# Mutating a helical minibinder against a TlpA family disulfide reductase

The surface covered by the binder was made up of loops and short helical stretches of a bacterial TlpA family protein disulfide reductase. It presented a tryptophan beside a cysteine pair, a group of aliphatic side chains and a few charged residues. The 77-residue binder met this surface mainly through its fourth helix, with contributions from the second and third.

Target sequence: MGVLFLWMVMAFAAPEMIPTEDVDLVGRTAPPIQAQMMEGGDFSLESLRGSPVVLAFWASWCGPCRNELPALSELAKKRPEVKFFAVNVDREIPPAQRFLDQVKSELPVVWDQQSIALGSFQVLSMPTLFLIDKRGTVKFLKVGYGTASGLTDLEKALDELK

Starting binder sequence: NKIREKFWEIVKKNKGKDDIREDYKELKKLVKKEKDKKEVLKMLKEMEDEVTKKLPDDIHIAMILIFTLERYIKKQQ

This is the structural model for those sequences.
């Protein structure tokens, strides 16, 4: 009587588990990425374990991304132990390539044409970047980019990785 | 159409905002109710074309909403 009734009451009263909220990725294992590089070749986020990774989501229609990518490119030169990638979400290459021709960025570009990484990383604003440590844990998330503050917060987060 | 109306409402109201999660949830509910997902994808493409022609101040919000809804629908299949 007790155990069966308790199970029936708990099952009847249990809330319907329909995900309605985004999950905070900081402190969690980064979602996997399998994609092609815009310059050719395959990209696998999982294959980068052992190195810190910066993923910067961008699109050709993102104004602030025009200032962020050059800044990240310069930071990457100063931090060769960190793997920096610009994750592009444009549907077509020509607009993305025109954007890249207009900015000074040498970052390798992952092409998220199908918006798979956009979705799994829950990106709802541009630009958005993630710092992933050598174990694959998301350590830092930054939404937006301001020229005055630049990348100071990312640089501090990188220094704290130890 | 309720989806189109809500989409443009979000784009217009969120000028300068960085976080649209609550508005996206409402729009996603409307998309979830539609039985013909192919018609929703067609409508999303039409709205994308409208956004690129109009060049609204908040084009990134409009494009992110379109892309995330398309991903949501395709993952359901």

Nothing was measured experimentally: all structures and effects on binding were computational predictions. Each round mutated the parent, meaning the best design so far, and was compared with it.

## 1. Asp18→Lys

Asp18, in a binder loop, only grazed the target's Leu124 and Ser125. Reversing its charge was predicted to impair binding, and the mutation was dropped. The variant could not be placed reliably on the target, a result that such marginal contacts did not explain.

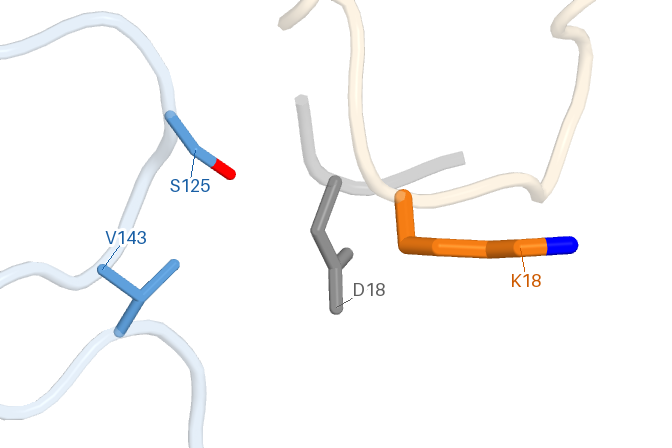
Asp18→Lys near target Ser125 and Val143, with the old side chain in gray, the new one in orange and target residues in blue. Dashes in these pictures mark polar contacts in a single prediction; the text follows the consensus of the predictions, so the two can differ.

## 2. Ile66→Lys

On the binder's fourth helix, Ile66 lay just within reach of target Arg91. The predicted effect of lysine was negative, so isoleucine stayed. No dependable binding mode emerged, possibly because a positive charge had been brought close to the arginine.

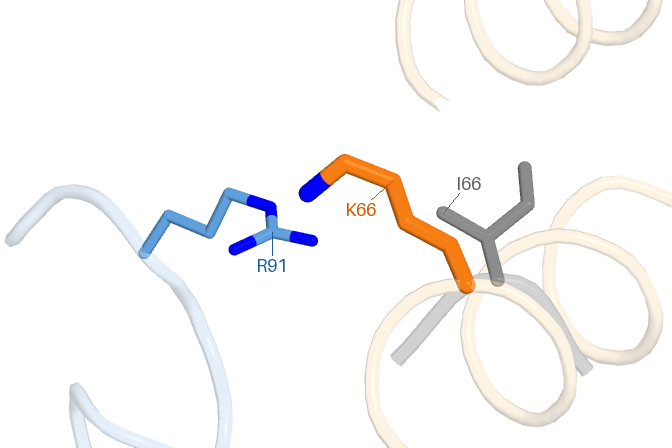
Ile66→Lys beside target Arg91, with the variant superimposed on the parent's pose.

## 3. Lys25→Asn/Glu48→Asp/His60→Tyr/Met63→Leu

Binder Lys25 had no lasting target contact, whereas Glu48, on the third helix, formed a salt bridge with target Arg91. His60 and Met63, on the fourth, rested against target Trp61. The combination was computed to be unfavorable and was discarded. Its placement was uncertain; a shortened acid or altered packing around the tryptophan could have contributed, but no single mutation could be blamed.

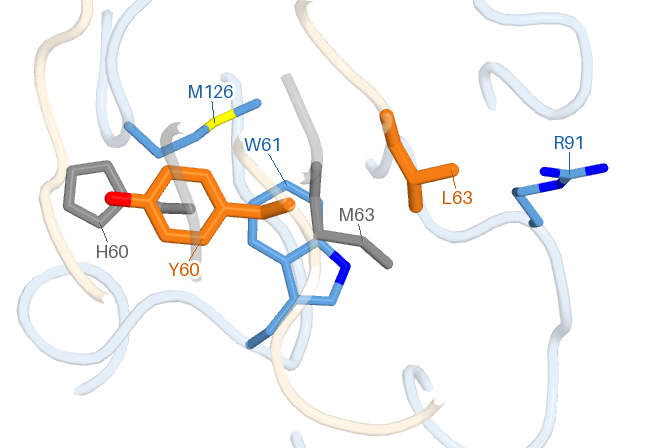
His60→Tyr/Met63→Leu with target Trp61, Arg91 and Met126.

## 4. Glu70→Met

Glu70, on the binder's fourth helix, also formed a salt bridge with target Arg91. Methionine was predicted to impair binding and was not kept. The complex became poorly defined, plausibly because a neutral side chain could not supply the ionic pairing.

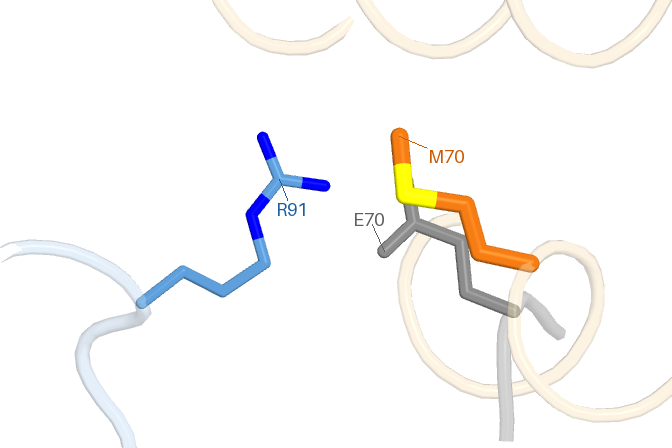
Glu70→Met beside target Arg91.

## 5. Arg21→Val

From the binder's second helix, Arg21 lay against the target's Asp22 and Leu124. Valine was computed to be unfavorable, leaving the parent unchanged. The variant had no trustworthy orientation, perhaps because valine lacked both the reach and the charge that suited this mixed acidic and hydrophobic patch.

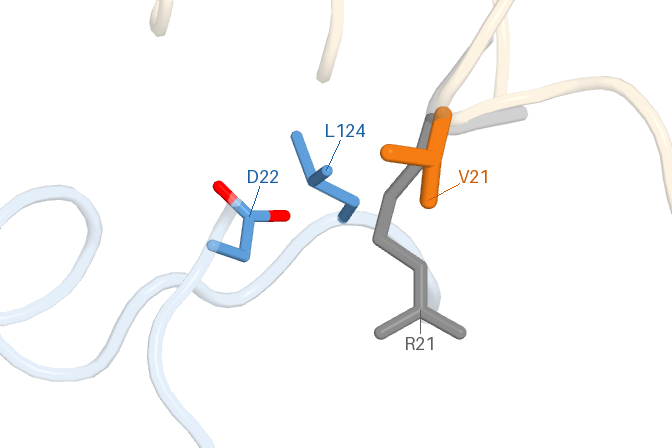
Arg21→Val near target Asp22 and Leu124, with the variant overlaid on the parent's pose.

## 6. Arg21→Pro

The same binder arginine, in contact with target Asp22 and Leu124, was next replaced by proline. The predicted effect was negative, and arginine was retained. Docking was again unresolved. Proline can disturb a helix, but the valine result suggested that losing the arginine was sufficient explanation.

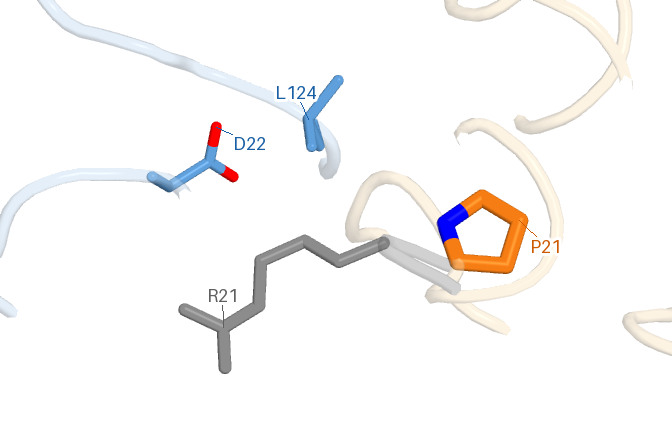
Arg21→Pro near target Asp22 and Leu124, with the variant superimposed on the parent's pose.

## 7. Lys25→Arg

Lys25, a turn further along the binder's second helix, made no persistent contact with the target. Arginine left predicted binding essentially unchanged and was not adopted. It too stayed clear of the target, although the pose shifted and binder Arg21 lost contact with target Asp22. Conserving the charge outside the interface apparently mattered little.

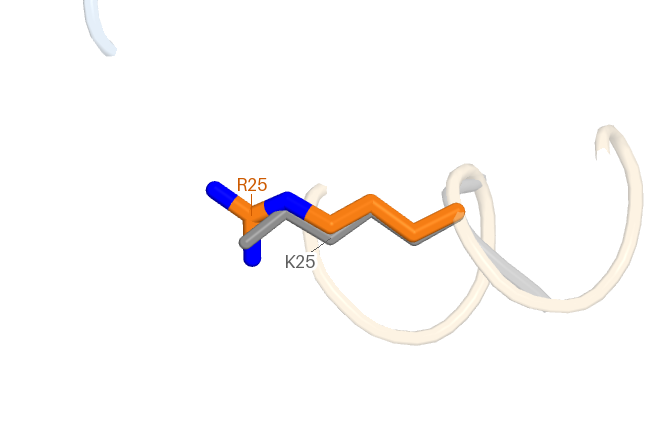
Lys25→Arg, with the old binder overlaid on the new pose and no target residue near enough to draw.

## 8. Phe67→Leu

Phe67, midway along the binder's fourth helix, touched the target's Trp61, Val89, Arg91 and Leu118. Leucine was predicted to improve binding, and this variant became the parent.

Leu67 kept only the contacts with Val89 and Leu118, but other binder residues gained: Arg21 hydrogen-bonded to the backbone of target Gln122, Ile64 reached target Val123, and Thr68 reached target Leu118. The smaller hydrophobic side chain may have let the helix settle more closely.

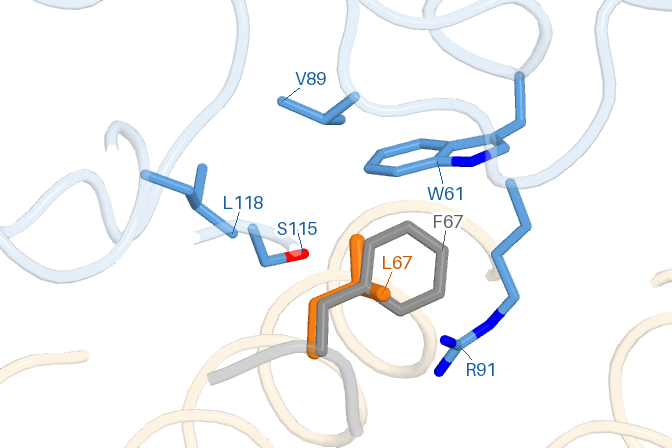
Phe67→Leu among target Trp61, Val89, Arg91, Ser115 and Leu118.

## 9. Arg71→Met

Toward the end of the binder's fourth helix, Arg71 leaned on the target's Ser115 and Ile116. Methionine was computed to be unfavorable and was set aside. It preserved both contacts, while binder Ile64 lost touch with target Val123. A polar side chain may have suited this position better, although the contacts offered no clear explanation.

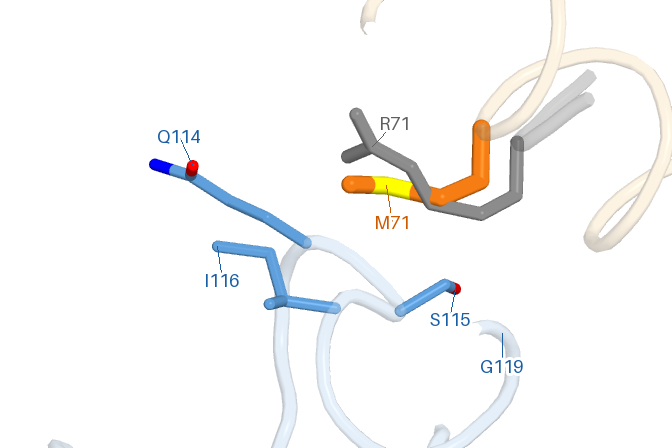
Arg71→Met with target Gln114, Ser115, Ile116 and Gly119.

## 10. Leu67→Asn

Binder Leu67 sat against the target's Val89 and Leu118. Asparagine was predicted to impair binding severely, so leucine remained. No reliable arrangement of the complex was found. Although similar in size to leucine, asparagine probably paid a penalty for burying its amide against hydrocarbon that offered no hydrogen bonds.

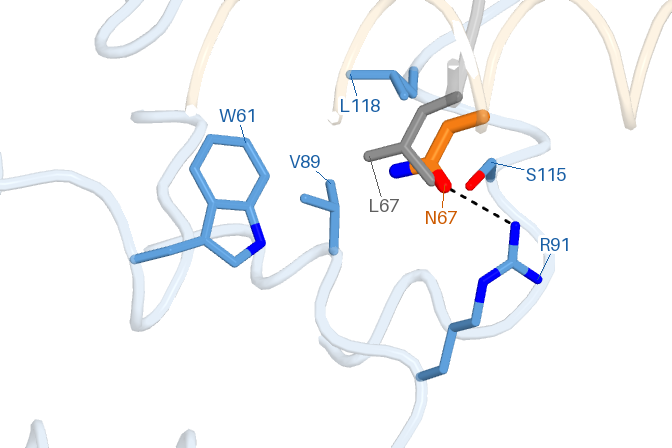
Leu67→Asn among target Trp61, Val89, Arg91, Ser115 and Leu118.

## 11. His60→Glu

Near the start of the binder's fourth helix, His60 contacted target Trp61. The predicted effect of glutamate was strongly positive, and the mutation was carried forward.

Glu60 maintained the tryptophan contact, extended to target Cys62 and formed a hydrogen bond with the backbone of target Gly63. That glycine lay at the start of a helix, where unpaired backbone NH groups commonly attract a carboxylate. Capping this helix end was the likely source of the gain.

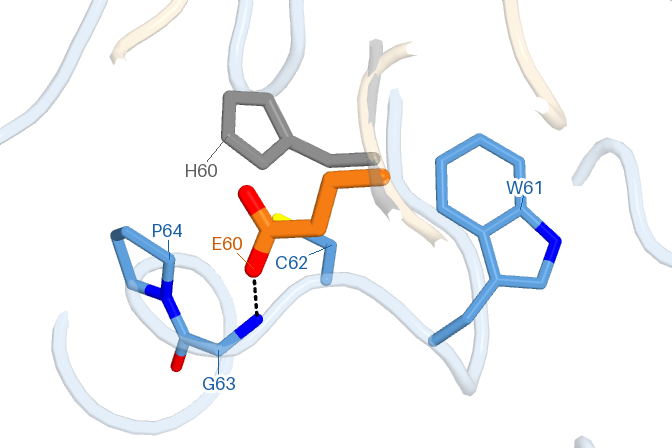
His60→Glu with target Trp61, Cys62, Gly63 and Pro64, the old binder superimposed on the new pose.

## 12. Tyr24→Val

Tyr24, on the binder's second helix, lay against target Leu124. Valine was computed to be roughly neutral, and the parent kept its tyrosine.

Val24 still touched Leu124. Binder Arg21 exchanged its hydrogen bond to target Gln122 for a salt bridge with target Asp22, while binder Leu67 gained contact with target Arg91 and binder Thr68 lost target Leu118. These changes may have offset one another, and the aromatic ring seemed dispensable.

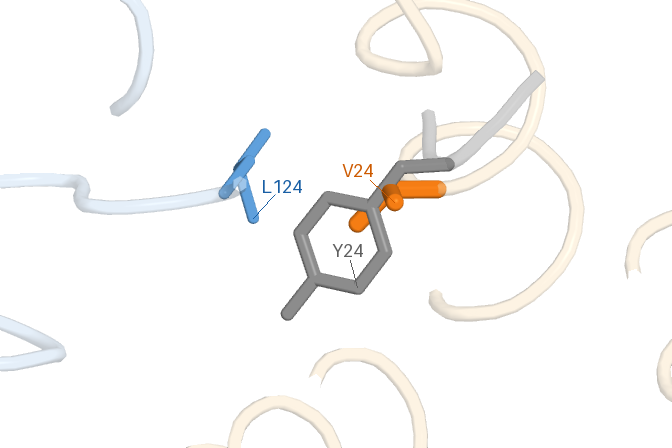
Tyr24→Val beside target Leu124.

## 13. Lys6→Pro/Arg21→Phe/Lys28→Asn/Leu67→Arg

Lys6, on the binder's first helix, had no sustained target contact. Binder Arg21 engaged the target's Gln122 backbone and Leu124, binder Lys28 formed a salt bridge with target Glu21, and binder Leu67 touched target Val89 and Leu118. Together the mutations were computed to be highly unfavorable and were rejected.

The binding mode was indeterminate. A proline within a helix, lost polar interactions and a charge at a hydrophobic site were all plausible causes that this round could not separate.

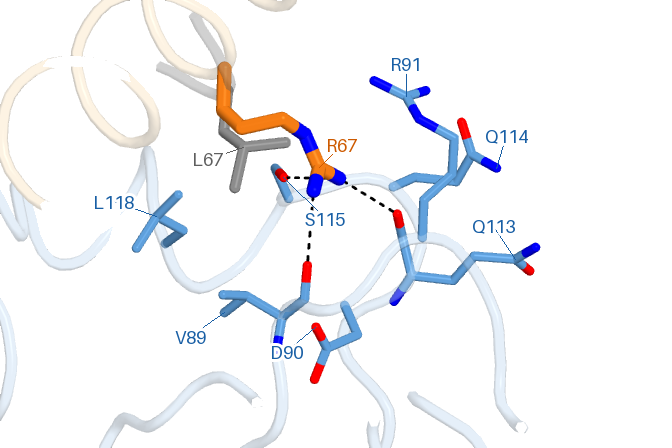
Leu67→Arg amid target residues including Val89, Asp90, Arg91 and Leu118.

## 14. Arg21→Glu

Binder Arg21 hydrogen-bonded to the backbone of target Gln122 and rested on target Leu124. The charge reversal was predicted to impair binding greatly and was not retained. The pose shifted, and the glutamate held no consistent target contact. It could not donate a hydrogen bond to a backbone carbonyl and was probably repelled by target Asp22.

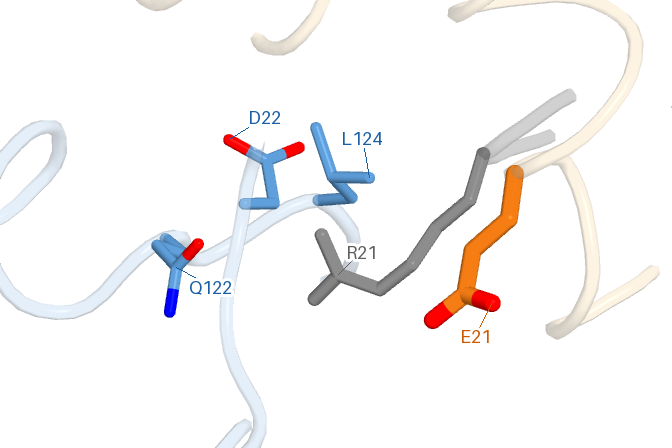
Arg21→Glu with target Asp22, Gln122 and Leu124.

## 15. Glu70→Asp

Binder Glu70 was paired with target Arg91 through a salt bridge. Shortening it to aspartate had little predicted effect, and the parent stood. Asp70 preserved the bridge, and binder Leu67 also came to touch Arg91. Read alongside the methionine variant, this suggested that charge mattered more than length here.

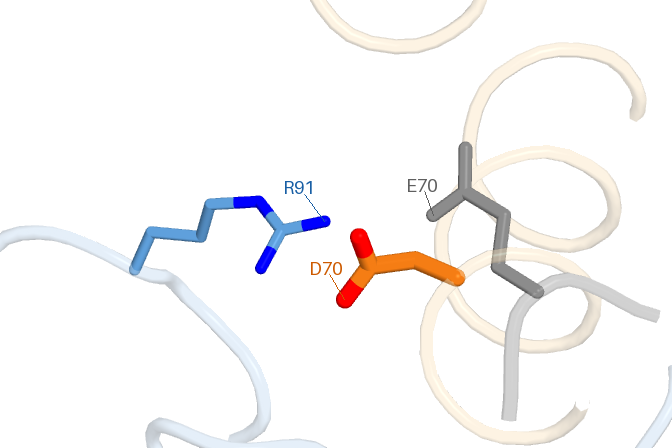
Glu70→Asp beside target Arg91.

## 16. Leu55→Lys/Pro56→Gln/Thr68→Arg/Arg71→Glu

Leu55 and Pro56, in the loop before the binder's fourth helix, made no regular target contact. On that helix, Thr68 touched target Leu118 and Leu124, while Arg71 contacted target Ser115 and Ile116 and hydrogen-bonded to the backbone of target Gln114. The set was predicted to improve binding and became the parent.

Lys55 and Gln56 remained off the interface, and Glu71 retained only Ser115. Arg68 stretched across the target's Leu118, Gly119, Gln122 and Leu124, hydrogen-bonding to the backbone of Gln122 and Val123. Binder Arg21 also gained a salt bridge with target Asp22. Arginine's long stem and hydrogen-bonding tip appeared well matched to the loop, but Arg68 was never tested alone and could not be assigned the gain.

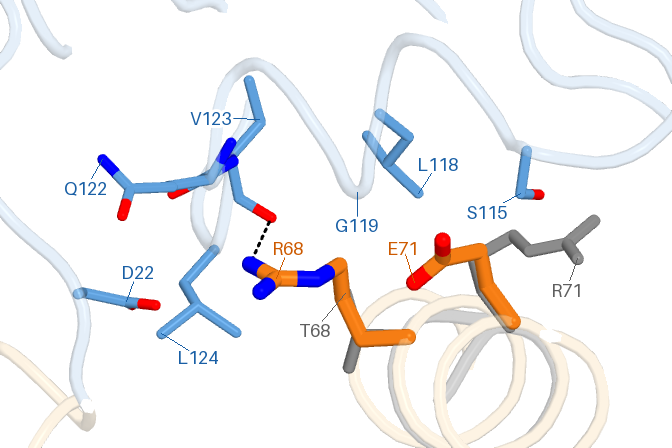
Thr68→Arg/Arg71→Glu with target residues including Ser115, Leu118, Gln122, Val123 and Leu124.

## 17. Lys75→Ser

Lys75, near the binder's C-terminus, had no stable contact with the target. Serine made no appreciable difference to predicted binding and was not taken forward. It likewise stayed off the interface, which probably explained the tolerance, although binder Arg68 lost its hydrogen bond to target Gln122.

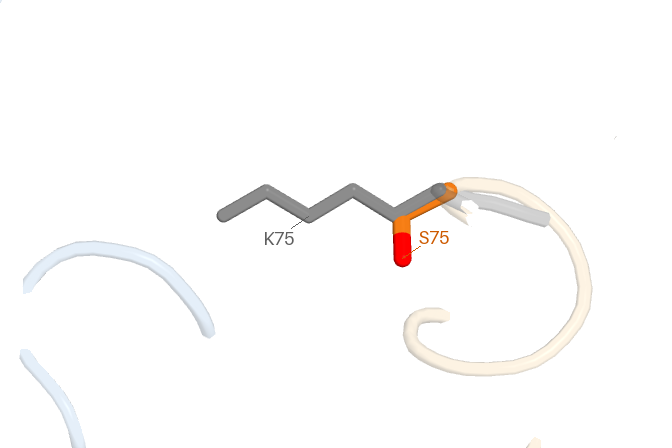
Lys75→Ser, with no target residue close enough to be shown.

## 18. Tyr24→Phe/Glu48→Asp/Ile64→Phe/Glu70→Asp

Binder Tyr24 touched target Leu124, and binder Glu48 and Glu70 formed salt bridges with target Arg91. Ile64, on the fourth helix, nestled among the target's Trp61, Leu118, Leu124 and Met126. The predicted effect of the combination was strongly negative, and the parent was kept.

The variant could not be positioned with confidence. Crowding by Phe64 was one possibility, and weaker pairing of Arg91 with shortened acids was another. Asp70 had been tolerated alone in an earlier parent, but the other mutations were not isolated.

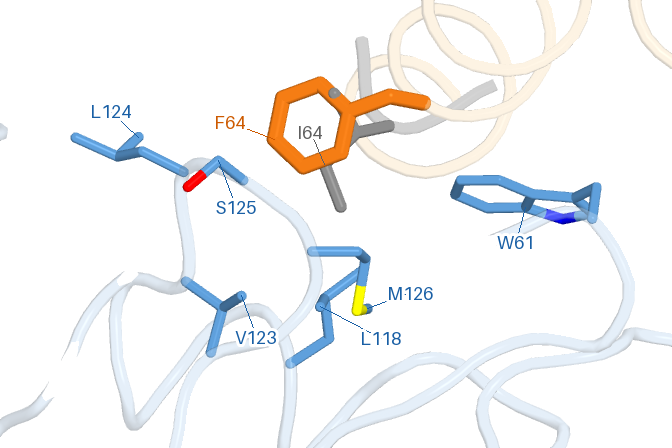
Ile64→Phe among target Trp61, Leu118, Val123, Leu124, Ser125 and Met126.

## The resulting design and the target's preferences

The best design came from round 16 and carried Leu55→Lys/Pro56→Gln/His60→Glu/Phe67→Leu/Thr68→Arg/Arg71→Glu. It was predicted to bind far better than the starting design, through a confidently modelled interface.

Final binder sequence: NKIREKFWEIVKKNKGKDDIREDYKELKKLVKKEKDKKEVLKMLKEMEDEVTKKKQDDIEIAMILILRLEEYIKKQQ

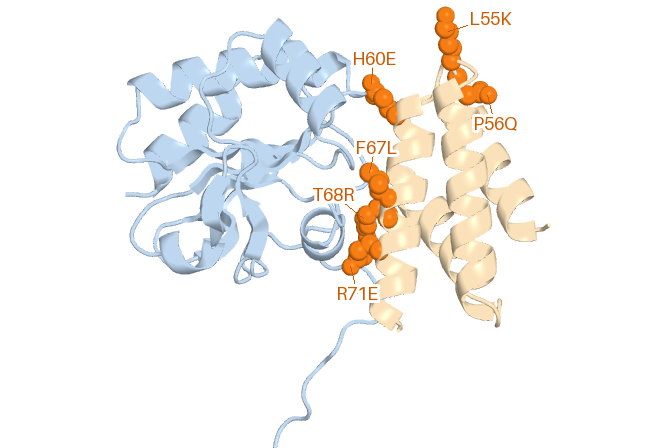
The final complex, with the target in pale blue, the binder in pale orange and side chains that differ from the start as orange spheres.

The predictions favored a compact hydrophobic center on the binder's fourth helix. Ile59, Met63 and Ile64 covered target Trp61, with Ile64 also reaching Leu118, Leu124 and Met126. Against target Val89 and Leu118, binder position 67 preferred leucine to the larger phenylalanine or the polar asparagine. Binder Ile20 and Tyr24 added cover for target Leu124, although valine sufficed at position 24.

Around this center, the predictions favored glutamate at binder position 60 for the backbone of target Gly63, and an acid of either length at position 70 to join binder Glu48 at target Arg91. Arginine was preferred at binder position 21, facing target Asp22 and Gln122. Binder Arg68 also appeared to suit the backbone of target Gln122 and Val123, though it was favored only as part of a combination.

The changes to avoid, on these predictions, were replacing binder Arg21, making position 67 polar, removing the charge at 70, and introducing lysine at 18 or 66 or methionine at 71. Phenylalanine at binder position 64 and aspartate at 48 remained suspect, having appeared only in unfavorable combinations.